# An antibody Fv against a RelE/ParE family toxin

The target is a type II toxin-antitoxin system RelE/ParE family toxin from Aurantimicrobium.

Target sequence: MTTTIPWIFYVSEVGRPVVQREIEKLKLDRYELVVFERVLLRLEAQDSTWHDSTYLGREIWEARIRLINRQVRVLYSMELEERIHLALLAAVKKTQKVPQQWITLALARRSSWRSRMDERD

Starting Fv, numbered sequentially along each chain: VH: EVKLEESGGGLVQAGGSMKLSCVASGFTFSDYVMNWVRQSPEKGLEWVAEIGLGGPNAATHYAESVKGRFSISRDDSRSTVYLQMNNLRAEDTGIYYCTRGLRKSQILMAYWGQGTSVTVSS VL: DIVLTQSPASLAVSPGQRATISCRPSESLLLIIIGSANWFQQKPGQPPKLLIYARLILASGVPARFTGSGSGTDFSLNIHPMEEDDIAMYFCQQYYNDISTFGGGTKLEIK

This is the structural model for those sequences.
Amino acid sequence: MTTTIPWIFYVSEVGRPVVQREIEKLKLDRYELVVFERVLLRLEAQDSTWHDSTYLGREIWEARIRLINRQVRVLYSMELEERIHLALLAAVKKTQKVPQQWITLALARRSSWRSRMDERD
Amino acid sequence: EVKLEESGGGLVQAGGSMKLSCVASGFTFSDYVMNWVRQSPEKGLEWVAEIGLGGPNAATHYAESVKGRFSISRDDSRSTVYLQMNNLRAEDTGIYYCTRGLRKSQILMAYWGQGTSVTVSS
Amino acid sequence: DIVLTQSPASLAVSPGQRATISCRPSESLLLIIIGSANWFQQKPGQPPKLLIYARLILASGVPARFTGSGSGTDFSLNIHPMEEDDIAMYFCQQYYNDISTFGGGTKLEIK
């Protein structure tokens, strides 16, 4: 069947689930959760459209979740050896461009995660 | 080879205390999140406690059923995680496992010890 | 705490056929995607063994006949083709917001 590329959510160097907490802090209502899930599932199944993600440079992508009253973004990388989407940051977008500070943080988190890879699963 | 060896179980009266240990080898202990999980025929698998990284400031988290009674700690110099159990109840009876994450800093129960048996009598 | 309702409680499957075990969290669809949804196998006299993590990813050394899935309100473990070596208890587990919980378990037997 079609190969999926699952989501993994970044955990800090001390084991804290910082991206999951960023998503929790958005306080998405029931409808918003369904939309959020659908976008991530399309990306996971490799069935996304150009509306679902945008390349931001430096191997960082933006998943675009368009809600009725706000725009949510999940910044992620494609980790090809592990065959995953690594979620690096989640936030509400208030401007037309993704802030450079978000890209900087995502890059730092990706570097941290890659440095922690263990030979053993 | 990753090895986790629990010890310190046995028979204890309700209201009593017991301290479990889990000695780890085959990996850099201080880089891994550790958990205790217990198992009984009545309740199946039940997560008990988690301890993160960061030495004396390591974050700890507990199942609601043990909060205030159990304390997880670690000694990175001895590659050992501990579970101090106080005010024990009959429902605390079971096999207690320690577990290690799959990867450094990852919260996942990928490696398990053989367990140590705890029986709380009334 | 999030309750995981696992079904069926017991299942008998003929060799070569398909076994499907389902796990439903008590709260939030978000848990299926962003939570850590995992599957464990436990054979008699042994500790649990990780089979699948992040809903979909096989742990090292786990045969490809094991697959995970999940969307909407539940996540599932599928075994196809069923082999005698797969006789065991199976547990789902989730990690979300610092708390882990396990499903009640499914006893898988050969028919």
């Amino acid at each position: 069947m079609t190969t999926t590329i699952p989501w993994i959510f970044y955990v800090s160097e001390v084991g804290r689930p910082v991206v999951q907490r960023e998503i929790e802090k958005l306080k998405l209502d029931r409808y918003e959760l369904v939309v959020f899930e659908r976008v991530l599932l399309r990306l996971e199944a490799q069935d996304s459209t150009w509306h679902d993600s945008t390349y931001l440079g430096r191997e960082i992508w933006e998943a675009r979740i368009r809600l009725i009253n706000r725009q949510v973004r999940v910044l992620y990388s494609m980790e090809l050896e592990e065959r995953i989407h690594l979620a690096l940051l989640a936030a509400v977008k208030k401007t037309q461009k993704v802030p450079q500070q978000w890209i900087t943080l995502a890059l730092a988190r990706r570097s941290s995660w890659r440095s922690r890879m263990d030979e053993r699963d | 080879e990753v090895k986790l060896e629990e010890s310190g179980g046995g028979l204890v009266q309700a209201g009593g205390s017991m301290k479990l240990s889990c000695v780890a080898s085959g990996f850099t202990f201080s880089d891994y999140v550790m958990n205790w999980v217990r198992q009984s025929p009545e309740k199946g698998l039940e997560w008990v406690a988690e301890i993160g990284l960061g030495g004396p400031n390591a974050a700890t988290h507990y199942a609601e059923s043990v909060k205030g009674r159990f304390s997880i700690s670690r000694d990175d110099s001895r590659s050992t995680v501990y579970l101090q159990m106080n005010n024990l109840r009959a429902e605390d009876t079971g096999i207690y496992y320690c577990t290690r994450g799959l990867r450094k800093s990852q919260i996942l129960m990928a490696y398990w010890g053989q367990g140590t048996s705890v029986t709380v009598s009334s | 705490d999030i309750v995981l309702t696992q079904s069926p409680a017991s299942l008998a499957v003929s060799p070569g056929q398909r076994a499907t075990i389902s796990c439903r969290p008590s709260e939030s669809l978000l848990l299926i995607i962003i939570g850590s949804a995992n599957w464990f196998q436990q054979k008699p006299g042994q500790p649990p063994k990780l089979l699948i993590y992040a809903r979909l990813i096989l742990a090292s050394g786990v045969p490809a006949r094991f697959t995970g899935s999940g969307s909407g309100t539940d996540f599932s473990l599928n075994i196809h083709p069923m082999e005698e070596d797969d006789i065991a208890m199976y547990f789902c587990q989730q990690y979300y917001n610092d708390i882990s919980t396990f499903g009640g378990g499914t006893k898988l037997e050969i028919k």

All structures and binding effects here are computed predictions, not experimental findings.

## Heavy-chain p.Leu102Arg and light-chain p.Leu56Lys

Leu102 in CDR-H3 grazes target Asp121, while Leu56 in CDR-L2 rests against target Pro6 and Glu44. If you make both substitutions, predicted binding stays about level, so the parent sequence stands.

Arg102 reaches target Val11 and the Gly15 backbone. Lys56 keeps Pro6, hydrogen-bonds to Thr4 and pairs with Glu44. Heavy-chain Ser105 lets go of target Glu13, perhaps cancelling these gains.

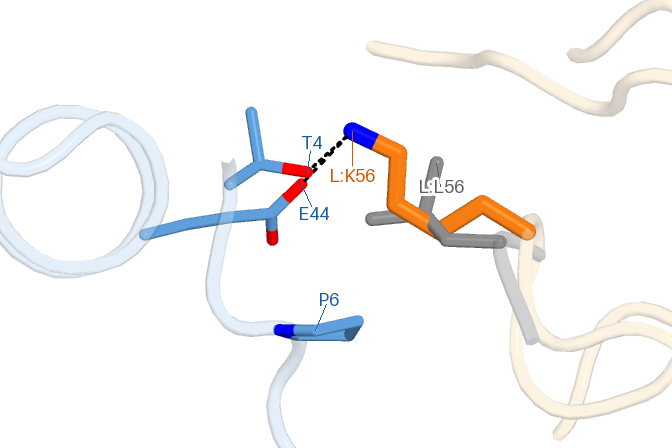
Light-chain p.Leu56Lys beside target Thr4, Pro6 and Glu44, with the old side chain gray, the new orange and target residues blue. These views use one predicted model apiece and draw its polar contacts as dashes; the description keeps to bonds found in a majority of the models.

## Heavy-chain p.Arg100Gly and p.Ser105Glu

In CDR-H3, Arg100 has no stable partner, whereas Ser105 hydrogen-bonds to the target's Glu13 backbone and touches Arg116. These changes decrease predicted affinity.

The Fv shifts, leaving Glu105 brushing target Ile8. A larger, acidic residue probably fits poorly beside Glu13, though Gly100 could also unsettle the loop.

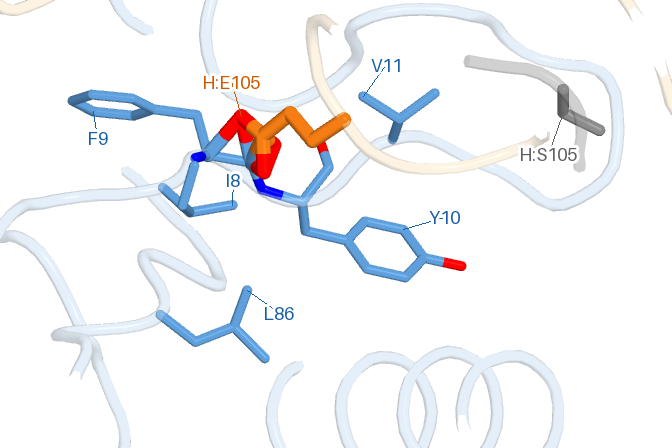
Heavy-chain p.Ser105Glu near target Ile8, Phe9 and Tyr10, with the old binder laid onto the new pose.

## Light-chain p.Ile33Pro and p.Asn97Asp

Ile33 in CDR-L1 lies against the target helix at Glu37, Leu40 and Leu41; Asn97 in CDR-L3 hydrogen-bonds to target Glu24. The pair weakens modelled binding.

Pro33 loses the helix, and neighbouring Ile34 loses target Gln20 and Ile23. Asp97 bonds to Glu24 through its backbone but brings like charges together. Either substitution could be responsible.

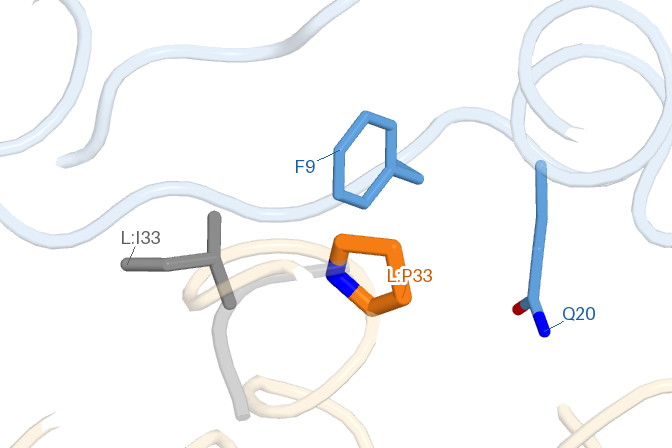
Light-chain p.Ile33Pro with target Phe9 and Gln20, the old binder laid onto the new pose.

## Heavy-chain p.Ser105Gly and light-chain p.Arg55Glu

Ser105 holds the target's Glu13 backbone, and Arg55 in CDR-L2 forms a salt bridge with target Glu44. The predicted call is far worse.

No reliable pose emerges. I suspect both the missing hydroxyl and the charge reversal facing Glu44, but cannot separate them.

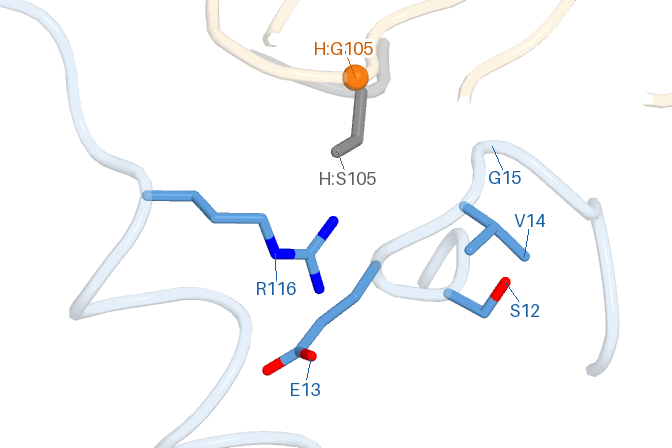
Heavy-chain p.Ser105Gly laid onto the earlier pose, near target Glu13 and Arg116.

## Light-chain p.Ile33Trp and p.Arg55Asn

Ile33 covers target Leu40 and Leu41, and Arg55 pairs with Glu44 further along that helix. If you replace both, predicted binding drops sharply.

Again the complex cannot be placed with confidence. Tryptophan may be too bulky here, and asparagine, like glutamate before it, cannot supply the positive charge.

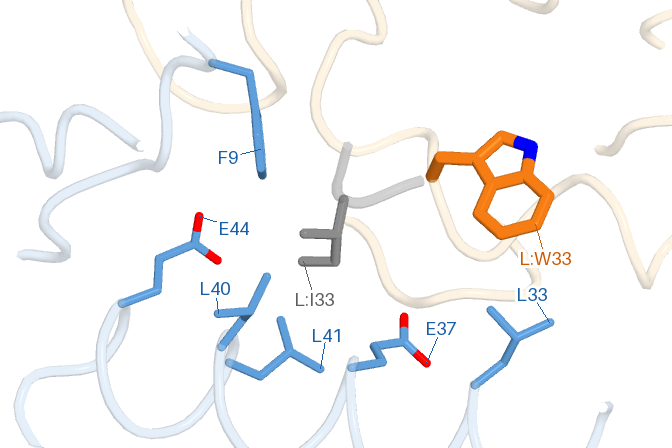
Light-chain p.Ile33Trp laid onto the earlier pose, near target Glu37, Leu40 and Leu41.

## Light-chain p.Leu56Glu

Leu56 contacts target Pro6 and Glu44. This single change greatly decreases predicted affinity.

There is no dependable pose to inspect. Since lysine was accommodated in an earlier double mutant, repulsion from Glu44 is a likelier cause than polarity alone.

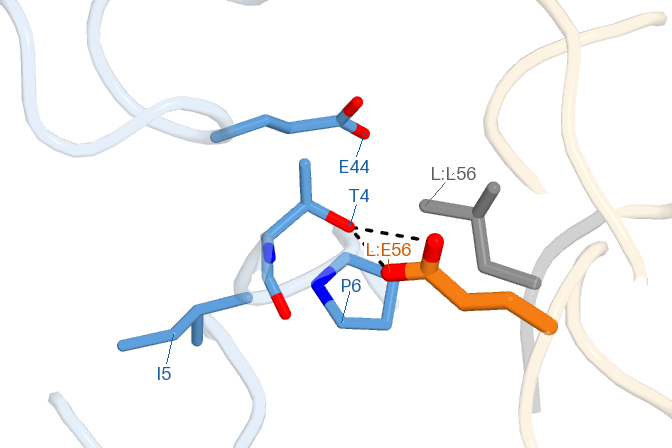
Light-chain p.Leu56Glu with target Thr4, Pro6 and Glu44.

## Heavy-chain p.Leu53Val

Leu53 in CDR-H2 leans on target Val14. Valine leaves modelled binding essentially unchanged and is not carried forward.

Val53 keeps that contact, suggesting that a shorter aliphatic side chain suffices on this target loop.

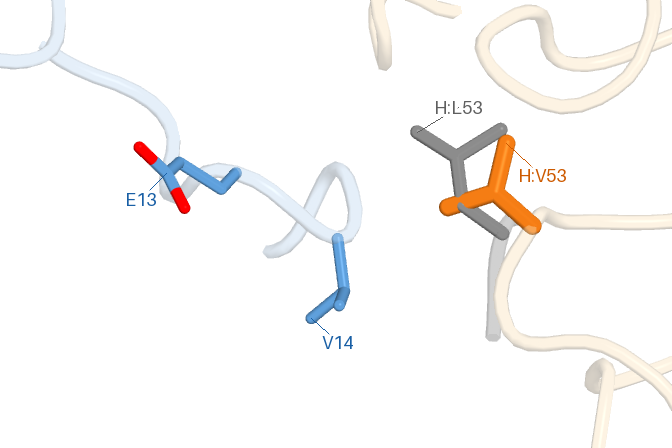
Heavy-chain p.Leu53Val beside target Glu13 and Val14.

## Light-chain p.Ile34Tyr and p.Tyr95Phe

Ile34 in CDR-L1 nestles against target Phe9 and Ile23, with its backbone bonded to Gln20. Tyr95 in CDR-L3 skims target Pro17. The prediction for this mutant is worse.

Both new rings merely graze Gln20. Losing isoleucine's hydrophobic fit seems the likelier cost, though it is not isolated.

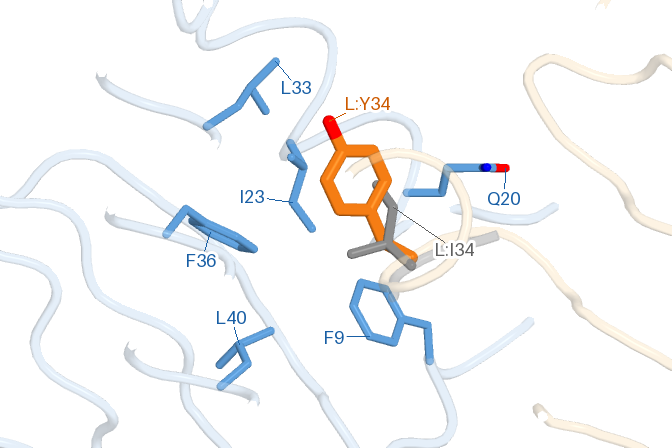
Light-chain p.Ile34Tyr with target Phe9, Gln20 and Ile23.

## Heavy-chain p.Gly52Leu

Gly52 in CDR-H2 hardly reaches target Val14. If you put leucine here, predicted binding goes up, and this mutant becomes the parent sequence.

Leu52 lies against target Arg16, probably filling space that glycine left empty. Light-chain Asn97 loses its hydrogen bond to target Glu24, which therefore looks dispensable.

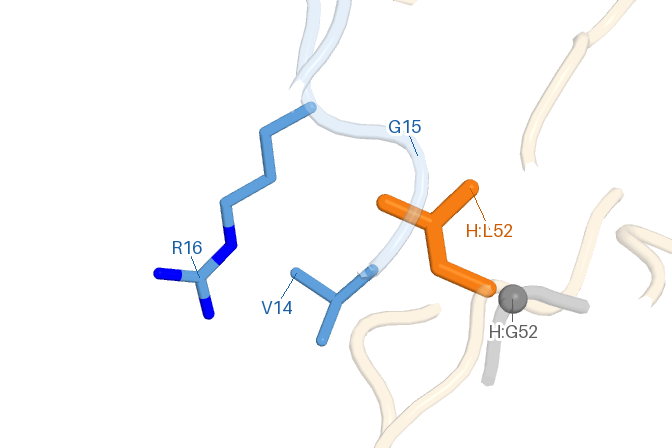
Heavy-chain p.Gly52Leu beside target Val14, Gly15 and Arg16.

## Heavy-chain p.Leu53Asn and light-chain p.Ile34Asn

Leu53 now meets target Val14 through both packing and a backbone hydrogen bond; Ile34 holds target Phe9, Ile23 and Gln20. The two asparagines greatly decrease predicted affinity.

Asn53 still touches Val14 and bonds to the Glu13 backbone, but Asn34 retains only a glancing contact with Gln20. New polar contacts elsewhere apparently cannot replace the lost hydrophobic packing.

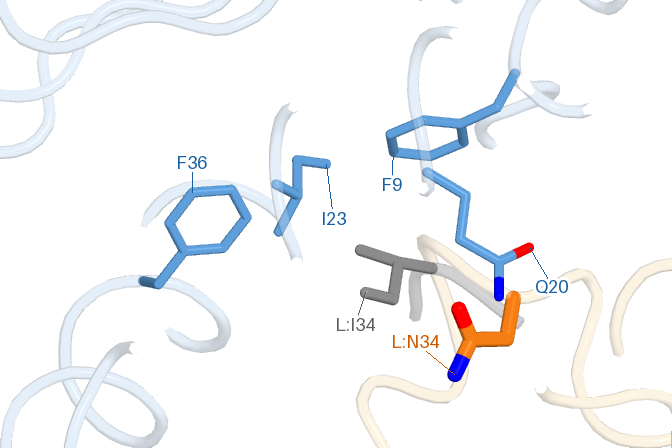
Light-chain p.Ile34Asn with target Phe9, Gln20 and Ile23.

## Heavy-chain p.Val33Ile and p.Leu108Val

Val33 in CDR-H1 brushes target Gly15, and Leu108 in CDR-H3 makes no lasting contact. Together the substitutions strengthen modelled binding, and both enter the parent sequence.

Their own contacts scarcely change, but heavy-chain Gln106 now rests on target Trp113. A subtle repositioning of CDR-H3 is plausible, with neither substitution individually creditable.

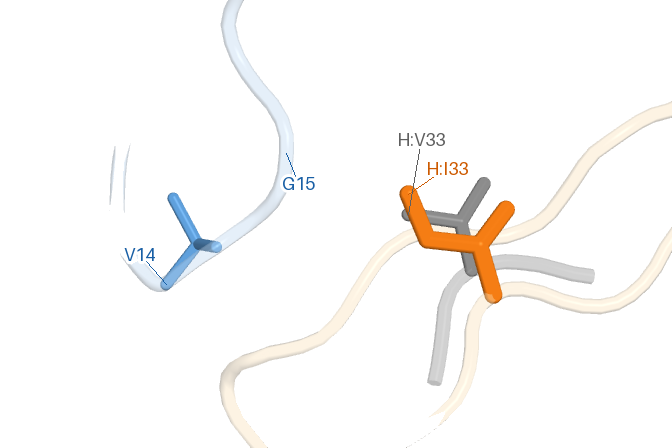
Heavy-chain p.Val33Ile near target Val14 and Gly15.

## Heavy-chain p.Gln106Leu and light-chain p.Ile57Tyr

Gln106 touches target Trp113, while Ile57 in CDR-L2 sits on target Pro6 and Ile8. Here the predicted call is much worse.

Leu106 keeps Trp113. Tyr57 keeps Pro6 but trades Ile8 for Arg83 and a bond to the Glu82 backbone, and light-chain Leu56 loses target Glu44. The ring may be too large for isoleucine's site.

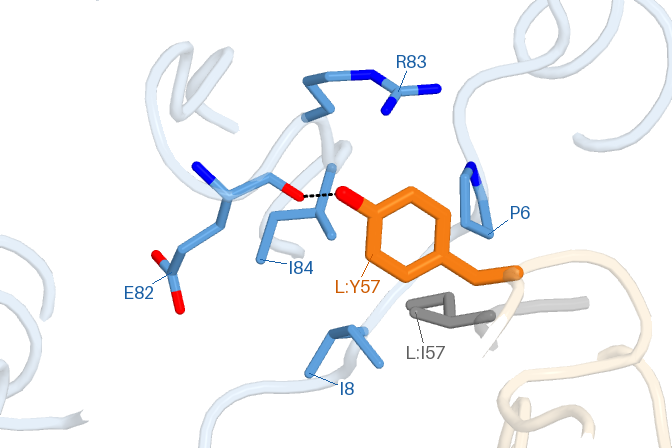
Light-chain p.Ile57Tyr among target Pro6, Ile8, Glu82 and Arg83.

## Light-chain p.Ile34Leu and p.Ile57Tyr

Ile34 contacts target Phe9 and Ile23, and Ile57 contacts Pro6 and Ile8. If you exchange both, predicted binding falls steeply.

Leu34 keeps only Phe9, hinting that shape matters as well as hydrophobicity. Tyr57 again abandons Ile8 and bonds to the target backbone, at Glu82 and Arg83. Its presence in two poor mutants makes it suspect, although it is never tested alone.

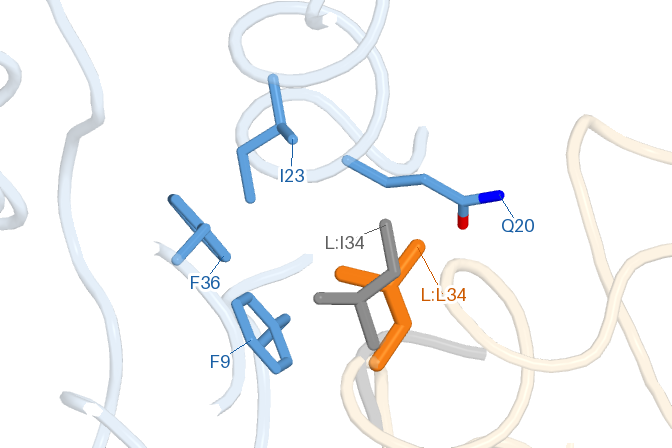
Light-chain p.Ile34Leu with target Phe9, Gln20 and Ile23.

## Light-chain p.Ser28Asp and p.Leu29Val

In CDR-L1, Ser28 has no regular partner and Leu29 skims target Val34 and Glu37. These changes do not appreciably alter predicted affinity, so neither is kept.

Asp28 forms a salt bridge with target Arg30, and Val29 grazes Leu33. The charge pair may be too exposed to add much.

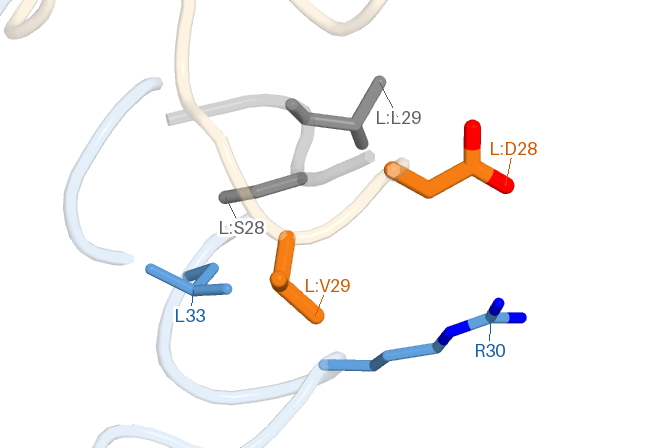
Light-chain p.Ser28Asp and p.Leu29Val near target Arg30 and Leu33, with the old binder laid onto the new pose.

## Heavy-chain p.Tyr32Met

Tyr32 in CDR-H1 only brushes target Asp121. Methionine weakens modelled binding.

Met32 finds no partner and the pose shifts. Despite new contacts near the target's C-terminus, heavy-chain Lys104 loses its salt bridge to target Glu119, and Ser105 its bond to Glu13. The tyrosine may help position CDR-H3.

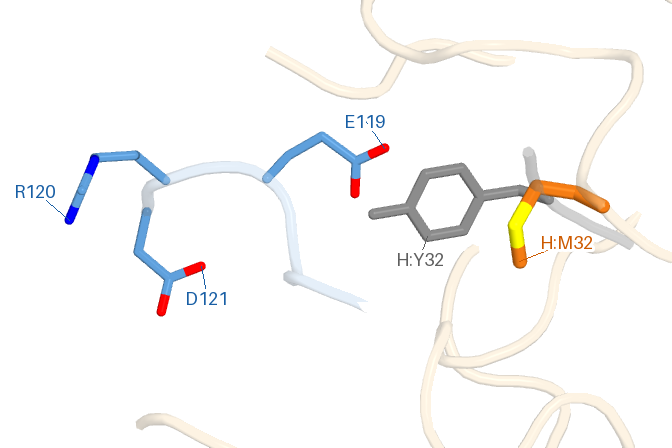
Heavy-chain p.Tyr32Met near target Glu119, Arg120 and Asp121.

## Light-chain p.Leu31Arg and p.Asp98Tyr

Leu31 in CDR-L1 makes no persistent contact, whereas Asp98 in CDR-L3 pairs with target Arg21. The predicted call is better, and both are carried forward.

Arg31 forms a salt bridge with target Glu24, and Tyr98 gives up Arg21 to lie against Pro17. Complementary charge and ring-on-proline packing could each help, evidently outweighing a few contacts lost around target Leu40, Leu41 and Glu44.

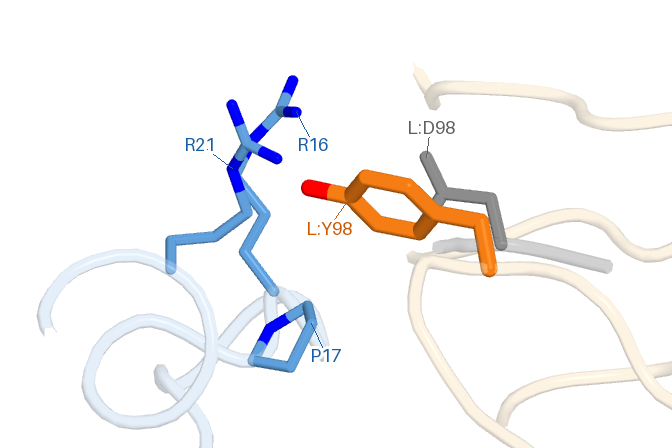
Light-chain p.Asp98Tyr with target Arg16, Pro17 and Arg21.

## The resulting Fv

The best design combines heavy-chain p.Val33Ile, p.Gly52Leu and p.Leu108Val with light-chain p.Leu31Arg and p.Asp98Tyr. It is predicted to bind far better than the starting Fv, through a confidently modelled interface.

Its sequence: VH: EVKLEESGGGLVQAGGSMKLSCVASGFTFSDYIMNWVRQSPEKGLEWVAEILLGGPNAATHYAESVKGRFSISRDDSRSTVYLQMNNLRAEDTGIYYCTRGLRKSQIVMAYWGQGTSVTVSS VL: DIVLTQSPASLAVSPGQRATISCRPSESLLRIIIGSANWFQQKPGQPPKLLIYARLILASGVPARFTGSGSGTDFSLNIHPMEEDDIAMYFCQQYYNYISTFGGGTKLEIK

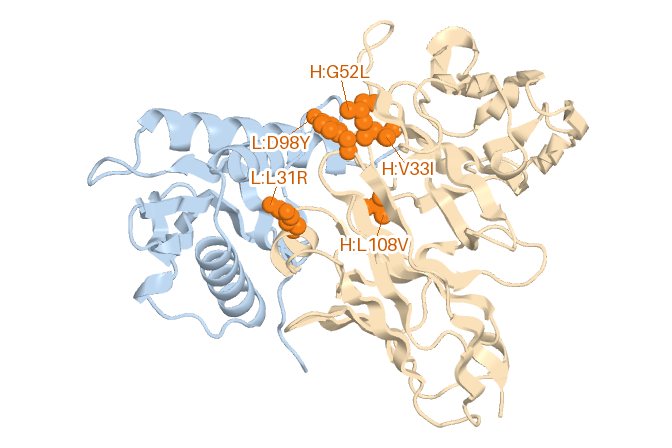
The whole complex, with the target pale blue, the binder pale orange and side chains that differ from the start as orange spheres.

## What this target wants

The predictions favor aliphatic light-chain residues on the target's hydrophobic patches: Leu30 on Leu33 and Phe36, Ile33 on Leu41, Ile34 on Phe9 and Ile23, and Ile57 on Pro6 and Ile8. They also favor light-chain arginines at 31 and 55, facing target Glu24 and Glu44, and Tyr98 over target Pro17.

On the heavy chain, they favor Ile33, Leu52 and an aliphatic residue at 53 along the target's Val14–Arg16 loop. CDR-H3 does best with small, polar Ser105 at the target's Glu13 backbone and Gln106 on Trp113.

The clearest things to avoid, each tested alone, are glutamate at light-chain 56 and methionine at heavy-chain 32. Replacing light-chain Ile33, Ile34, Arg55 or Ile57, or heavy-chain Ser105, also looks unfavorable, though that evidence comes from double mutants. Extra hydrogen bonds do not appear to compensate for lost hydrophobic fit.